# Editing a minibinder against a CinA C-terminal domain protein

The target was a CinA C-terminal domain-containing protein from Pseudomonadota, possibly represented here by a single domain.

Target sequence: MFSPELKALSQEIGKLLLAKKHVLTLAESCTGGLISALITNIAGSSAWFDSGLVTYSNQAKQDLLKVKETTLTQHGAVSEQAAIEMAIGALQQGRANIAASVTGIAGPEGGSSTKPVGTVCFAWASNDLPSISKTYLFQGNREQIREQSTIALLIGLKDFLNQQS

Starting minibinder, 84 residues: DREELLEELAELFESADSVEQRRRVIRRIIKALGADEQFKDILRHSDDELDIYLAFRYLRSYLESNYDSDTLEDILRRAERRRR

Predicted complex (target, then binder):
């Protein structure tokens, strides 16, 4: 069950998207579809939400989102470069004109000295503006890292949308 | 019950009109807890809306884990009062 503050943030995003006649798509990896589930829990979200694509493996990122193999070999799947290509790939799949992406290491395994557990990369993209990307290092267990990732994606999306007006 | 009180707390947070006002709600909760020293660093980089949402989620989880309904109600009512 989603918290009231996350539902309210998602509804605010929906209002911003509707006001600008924008439609959202999501590309998720480490969050496993949590953000898409939060959004589709909002009544009327079909008016501003097109699709959520969960690409958990590198091969899925290449096949479904057209992430370049060279990006994955040079920067890894947990990188701002991969997040940008995931968001752009999602835009090209359907009718959306705003995309957000998330890829990261929720743990408890998969971290390294350069990309520890809790490293999560994001991107926000549209047809009209340059993409924006960010990396955060979140603390906590797997569930907490996924929750923080959800908040960060939504807040970044709100900031991105406000720049478009 | 506790769930209803936690929802009222979230409503207090979300109804604030600005990032700064949401930060003040967090500070009022901390003050109502009597835990200023324990949580003095929770709003590092505090002008960032992300940091404020992450701080609120941490406080909500802390309240849920540590207090019964009567104590939560007292904390909520004290946090709702405006000071000065």
């Amino acid at each position: 069950m989603f918290s009231p503050e996350l539902k309210a943030l998602s509804q605010e995003i929906g209002k911003l998207l509707l006001a600008k006649k924008h439609v959202l798509t999501l590309a998720e990896s480490c969050t496993g579809g949590l953000i898409s589930a939060l959004i589709t829990n909002i009544a009327g979200s079909s008016a501003w939400f097109d699709s959520g694509l969960v690409t958990y493996s590198n091969q899925a990122k290449q096949d479904l989102l057209k992430v370049k193999e060279t990006t994955l070999t040079q920067h890894g799947a947990v990188s701002e470069q991969a997040a940008i290509e995931m968001a752009i790939g999602a835009l090209q799949q359907g009718r959306a004109n705003i995309a957000a992406s998330v890829t990261g290491i929720a743990g408890p395994e998969g971290g390294s000295s350069t990309k520890p557990v809790g490293t999560v990369c994001f991107a926000w993209a549209s047809n009209d503006l340059p993409s924006i990307s960010k990396t955060y290092l979140f603390q906590g267990n797997r569930e907490q890292i996924r929750e923080q990732s959800t908040i960060a994606l939504l807040i970044g999306l709100k900031d991105f949308l406000n720049q478009q007006s | 019950d506790r769930e209803e009180l936690l929802e009222e707390l979230a409503e207090l947070f979300e109804s604030a009109d600005s990032v700064e006002q949401r930060r003040r709600v967090i500070r009022r909760i901390i003050k109502a807890l009597g835990a200023d020293e324990q949580f003095k660093d929770i709003l590092r980089h505090s002008d960032d809306e992300l940091d404020i949402y992450l701080a609120f989620r941490y406080l909500r989880s802390y309240l849920e884990s540590n207090y019964d309904s009567d104590t939560l109600e007292d904390i909520l009512r004290r946090a709702e009062r405006r000071r000065r």

The site joined the target's N-terminal helix (P4, E5, A8) to a C-terminal helix and neighbouring strand residues. Nonpolar I151, A152 and I155 and aromatic Y136 and F138 lay among polar Q144 and Q148 and charged E147, K158 and D159. The binder faced this surface with helices 1 and 4.

All structures were computed rather than measured, as were the outcomes, which reflect how a prediction rated each interface. Every round was compared with the parent, the best design up to that point.

## Round 1: F13→H/E49→K

Predicted affinity fell sharply with F13→H/E49→K, and no reliable complex was obtained. Binder F13, on helix 1, had only grazed target E5, whereas E49, on helix 4, had rested on target I155 and formed a salt bridge with K158. Lysine could turn that attraction into repulsion, although this round did not separate the edits.

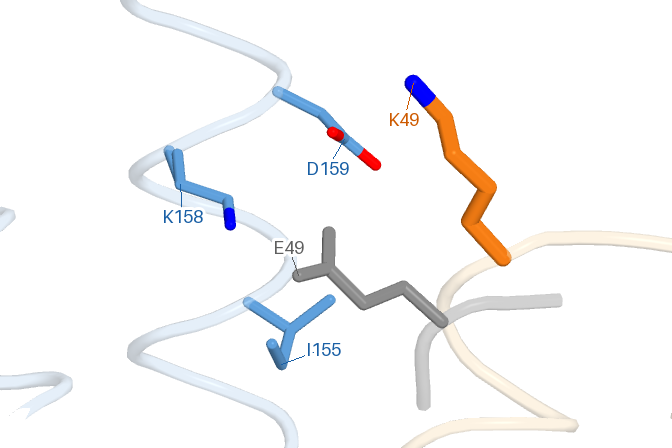
Binder E49→K beside target I155, K158 and D159, with the old side chain gray, the new one orange and target residues blue. These views use one predicted model apiece and draw its polar contacts as dashes; the text follows the consensus of the predictions, so the two can differ.

## Round 2: F56→M

F56→M was strongly disfavored by the calculation. The phenylalanine on helix 4 had lain against target E5; with methionine, the binder could not be placed with confidence. A flexible chain may be a poor substitute for a flat, rigid ring here.

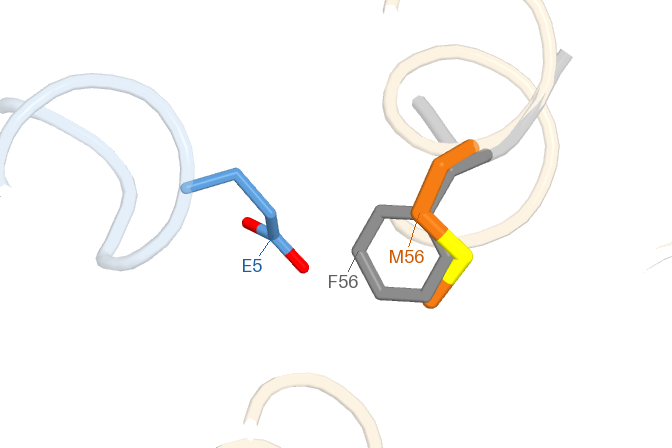
Binder F56→M beside target E5.

## Round 3: F56→L

F56→L also ranked far lower than the parent, leaving the binding mode uncertain. Since leucine and methionine are both nonpolar, hydrophobicity alone seemed insufficient beside target E5, and phenylalanine's shape probably mattered.

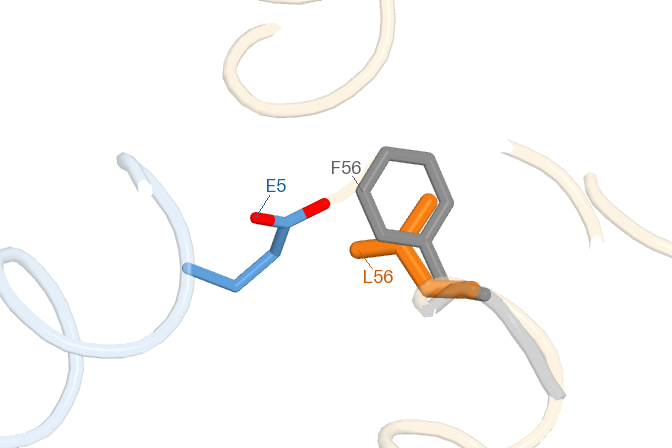
Binder F56→L beside target E5.

## Round 4: E14→T/L54→Y

E14→T/L54→Y left the ranking about level and was not kept. On helix 1, T14 retained contact with target A8 and added E5. On helix 4, Y54 kept leucine's contacts with target Q148 and I151, reached F138 and hydrogen-bonded to the Q148 backbone. Binder Y53 also met target L9, and binder R57 settled against E5, yet the added contacts brought no predicted gain.

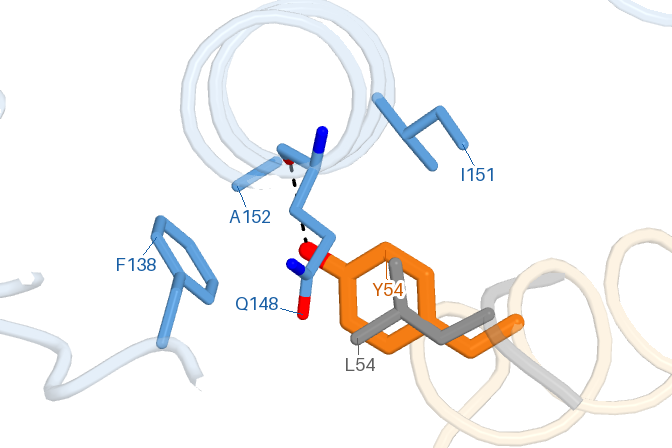
Binder L54→Y among target F138, Q148, I151 and A152.

## Round 5: R60→I

The predicted effect of R60→I was positive, and this design became the parent. The arginine on helix 4 had only brushed target S3, P4 and E5, and isoleucine made no consistent target contact. Elsewhere, binder E11 gained contact with target P4, and binder L54 with target F138. The benefit may therefore have been indirect, through a small change in how the helices sat.

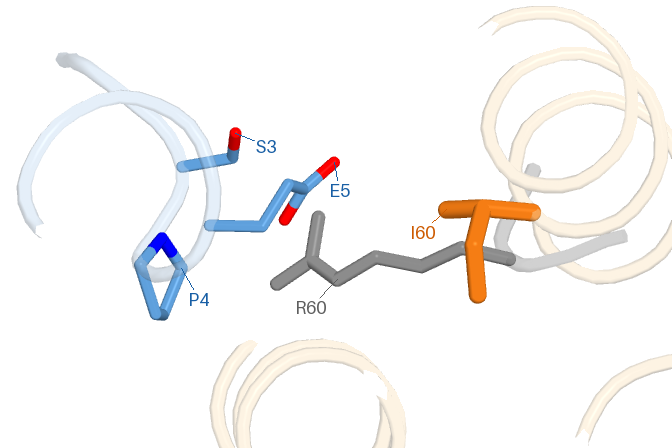
Binder R60→I near target S3, P4 and E5.

## Round 6: E49→K

On its own, E49→K came out far behind in the prediction and gave no dependable binding mode. Glutamate had been close to the like charge of target D159, but its salt bridge with K158 and contact with I155 apparently counted for more. This edit could have sufficed to cause the loss in round 1.

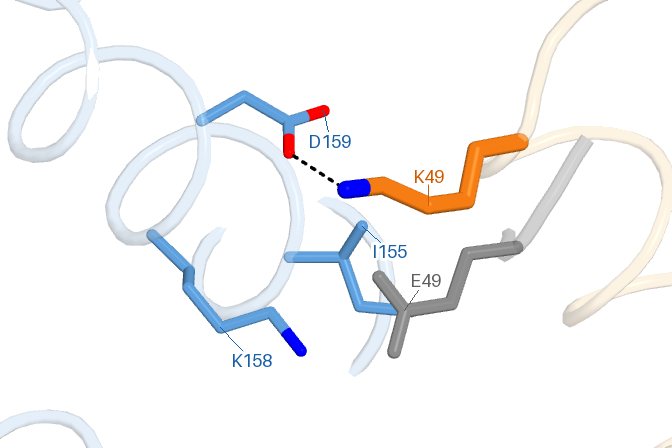
Binder E49→K beside target I155, K158 and D159.

## Round 7: F13→H/L50→G

F13→H/L50→G had a strongly negative predicted effect, and the binder's placement became uncertain. In the parent, F13 lay against target E5, while L50 on helix 4 nestled among target Y136, I151, A152 and I155. Glycine would leave that hydrophobic patch unfilled and could loosen the helix. F13→H was never tested alone, so its share remained unknown.

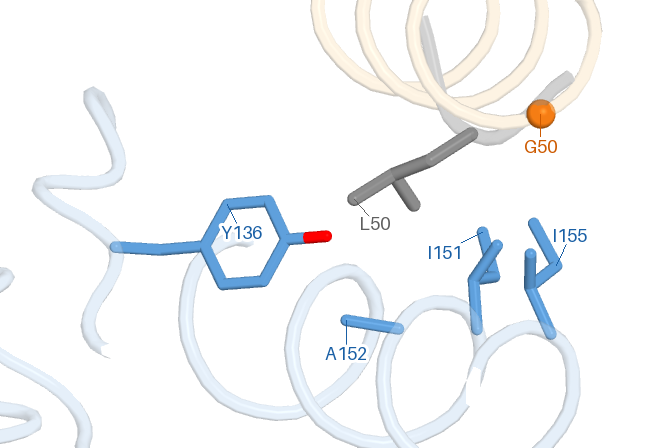
Binder L50→G among target Y136, I151, A152 and I155.

## Round 8: E7→D/A10→G

Predicted affinity rose with E7→D/A10→G, and both edits were carried forward. These helix 1 positions had each leaned on target P4. The shorter D7 still did, while G10 only skimmed P4 and E5. Less bulk may have let the helix fit more comfortably around the proline, but neither edit could be credited separately.

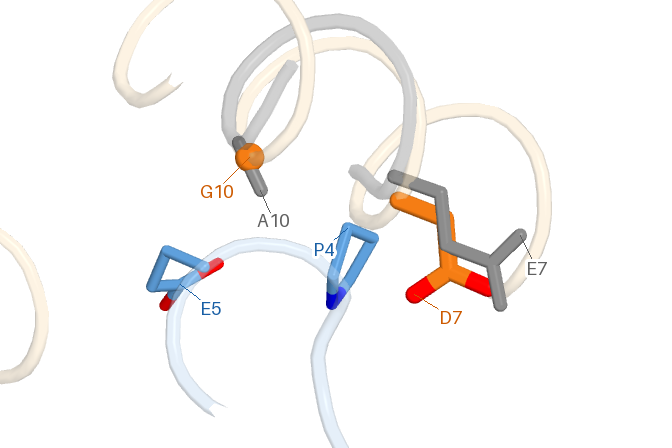
Binder E7→D/A10→G beside target P4 and E5.

## Round 9: E3→Q/E14→V

E3→Q/E14→V ranked higher and became the new parent. Binder position 3 had no lasting target contact before or after. V14 covered target E5 and A8 as glutamate had, and binder R57 now also packed against E5. Valine plausibly suited the small nonpolar A8 and removed a negative charge beside E5, although Q3 may have contributed too.

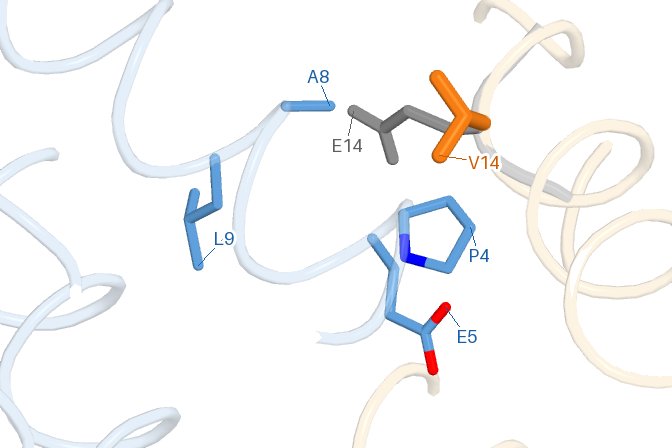
Binder E14→V beside target P4, E5, A8 and L9.

## Round 10: G10→K/Y53→I

The calculation heavily disfavored G10→K/Y53→I and produced no trustworthy complex. Lysine introduced a long side chain where glycine had faced target P4 and E5, while isoleucine replaced a helix 4 ring that had covered target I151 and I155. Crowding, lost packing or both could have been responsible.

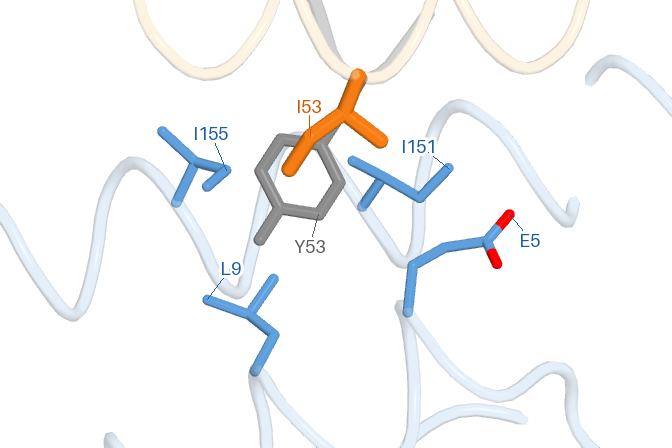
Binder Y53→I near target E5, L9, I151 and I155.

## Round 11: Y53→M/L54→F

Y53→M/L54→F ranked alongside the parent, which was retained. M53 kept target I151 but exchanged I155 for E5, and F54 met target F138, Q148 and I151 as leucine had. A hydrogen bond from binder S61 to target Q144 disappeared. Together, the edited positions appeared to tolerate other large nonpolar side chains.

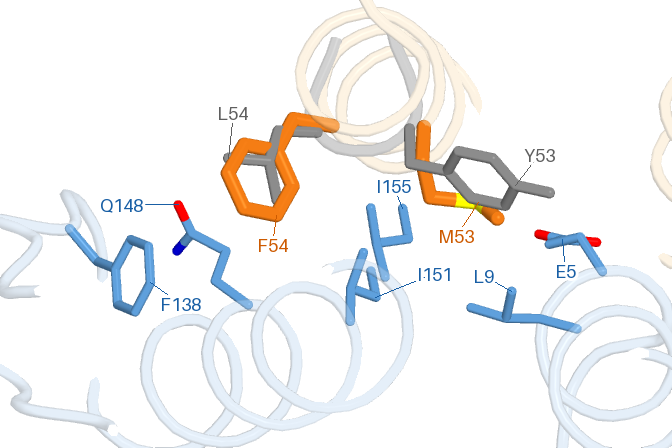
Binder Y53→M/L54→F among target E5, L9, F138, Q148, I151 and I155.

## Round 12: G10→N/F56→Y

With G10→N/F56→Y, predicted affinity fell steeply. N10 pressed on target P4 and Y56 stayed against E5, but binder D7 lost its packing with P4, as did binder R57 with E5. Asparagine may have displaced helix 1, or the tyrosine hydroxyl may have fitted poorly; the pairing left this unresolved.

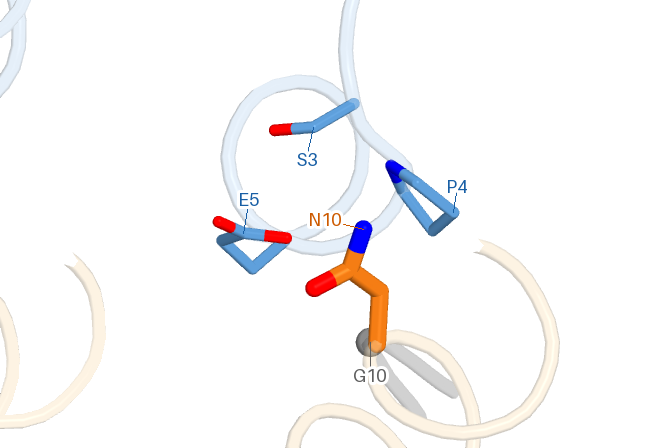
Binder G10→N beside target S3, P4 and E5.

## Round 13: E11→F/R57→Q

E11→F/R57→Q came out behind in the prediction. On helix 1, F11 touched target P4 as glutamate had. On helix 4, Q57 kept target I151 but gave up arginine's packing and salt bridges with E5 and E147. Binder L54 also lost target F138. Either edit could have caused the decline.

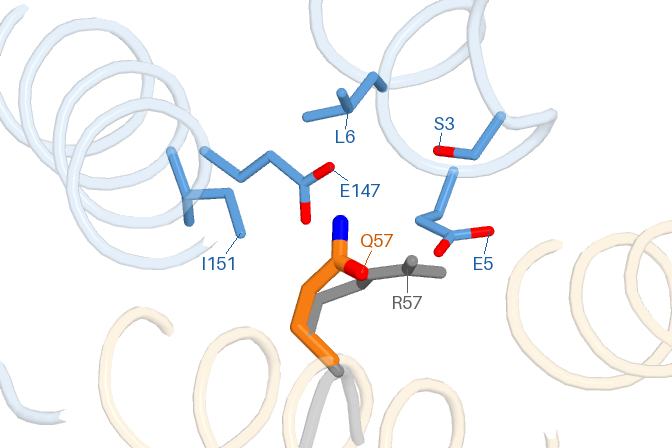
Binder R57→Q near target S3, E5, L6, E147 and I151.

## Round 14: R57→A

R57→A left predicted affinity essentially unchanged and was not adopted. Alanine scarcely reached target E147 and I151, the salt bridges vanished, and binder L54 again lost target F138. Those losses therefore seemed insufficient to explain round 13, pointing instead to F11 or to glutamine itself.

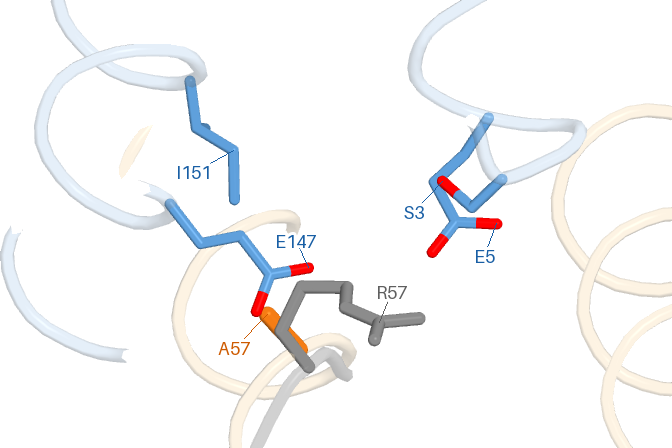
Binder R57→A near target S3, E5, E147 and I151.

## Round 15: D36→E

The predicted effect of D36→E was neutral, so the parent stood. The edit lengthened an acidic side chain on helix 3, and neither form engaged the target consistently.

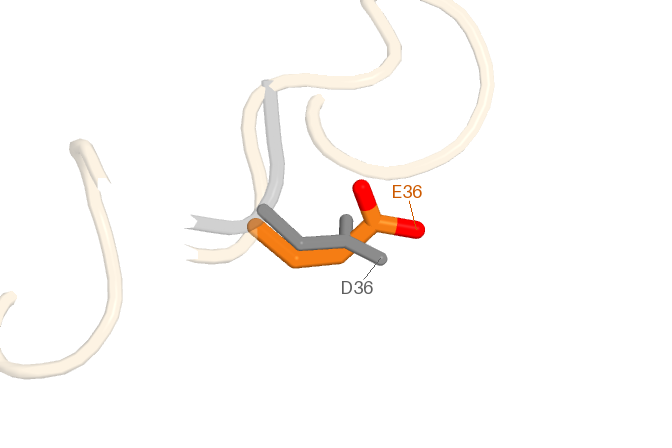
Binder D36→E, with no target residue close enough to draw.

## Round 16: D41→Q

D41→Q was neither favored nor disfavored and was set aside. It removed a negative charge from helix 3 at a position without stable target contact before or after.

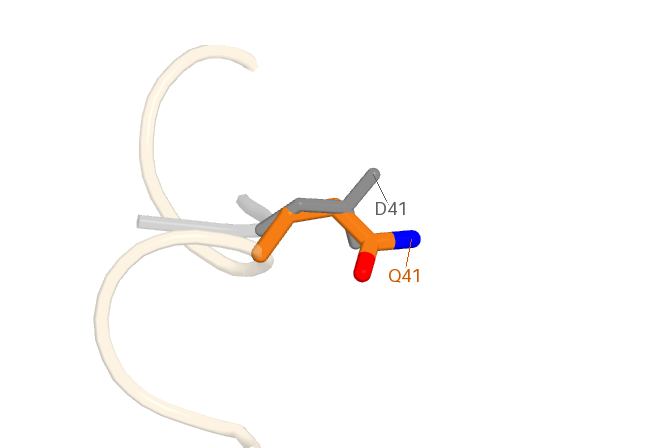
Binder D41→Q, with no target residue near enough to show.

## Round 17: V14→N/S61→K

V14→N/S61→K came out about even with the parent and did not replace it. N14 stayed against target E5, lost A8 and hydrogen-bonded to the P4 backbone. On helix 4, K61 traded serine's hydrogen bond with target Q144 for glancing contact with E143 and Q144, while binder Y53 gained target L9. Gains and losses may have cancelled, or each may have been small.

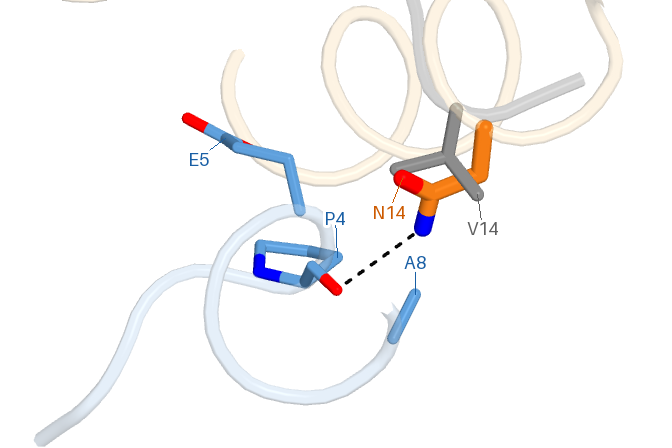
Binder V14→N beside target P4, E5 and A8.

## Round 18: R83→L

R83→L made no appreciable difference to the ranking and was not kept. Neither side chain at this loop position near the binder's C terminus made sustained contact with the target.

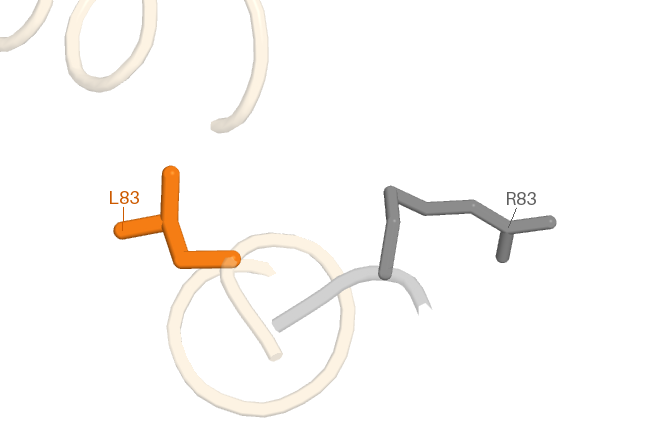
Binder R83→L, with the old binder laid onto the new pose and no target residue close enough to draw.

## The resulting design: E3→Q/E7→D/A10→G/E14→V/R60→I

The best design overall was the one from round 9, which also carried the edits of rounds 5 and 8. It ranked far higher than the start, and its interface was predicted with confidence.

Final sequence: DRQELLDELGELFVSADSVEQRRRVIRRIIKALGADEQFKDILRHSDDELDIYLAFRYLISYLESNYDSDTLEDILRRAERRRR

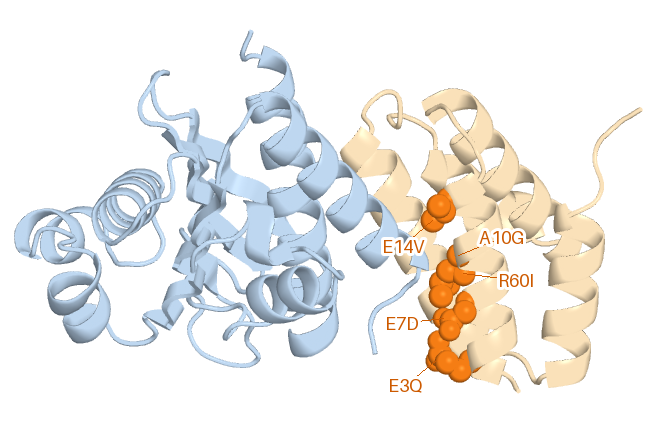
The whole final complex, with the target pale blue, the binder pale orange and side chains that differ from the start as orange spheres.

## What the predictions favored

Binder helix 4 carried the core of the interface. The predictions favored glutamate over lysine at 49, opposite target K158, and phenylalanine over leucine or methionine at 56. They were also consistent with a need for a hydrophobic residue such as L50 among target Y136, I151, A152 and I155. Positions 53 and 54 accepted several large, mostly nonpolar side chains, whereas the R57 salt bridges and S61 hydrogen bond appeared dispensable.

On helix 1, facing target P4, E5 and A8, the favored designs had compact residues: D7, G10 and V14, each introduced in a paired edit. Isoleucine was preferred to arginine at binder position 60 despite lacking consistent target contact, while single edits away from the site, at 36, 41 and 83, changed little.

The calculations argued most clearly against reversing the charge at binder position 49 or removing the ring at 56. With less certainty, because other edits accompanied them, they also argued against glycine at 50, isoleucine at 53 and larger polar side chains at 10.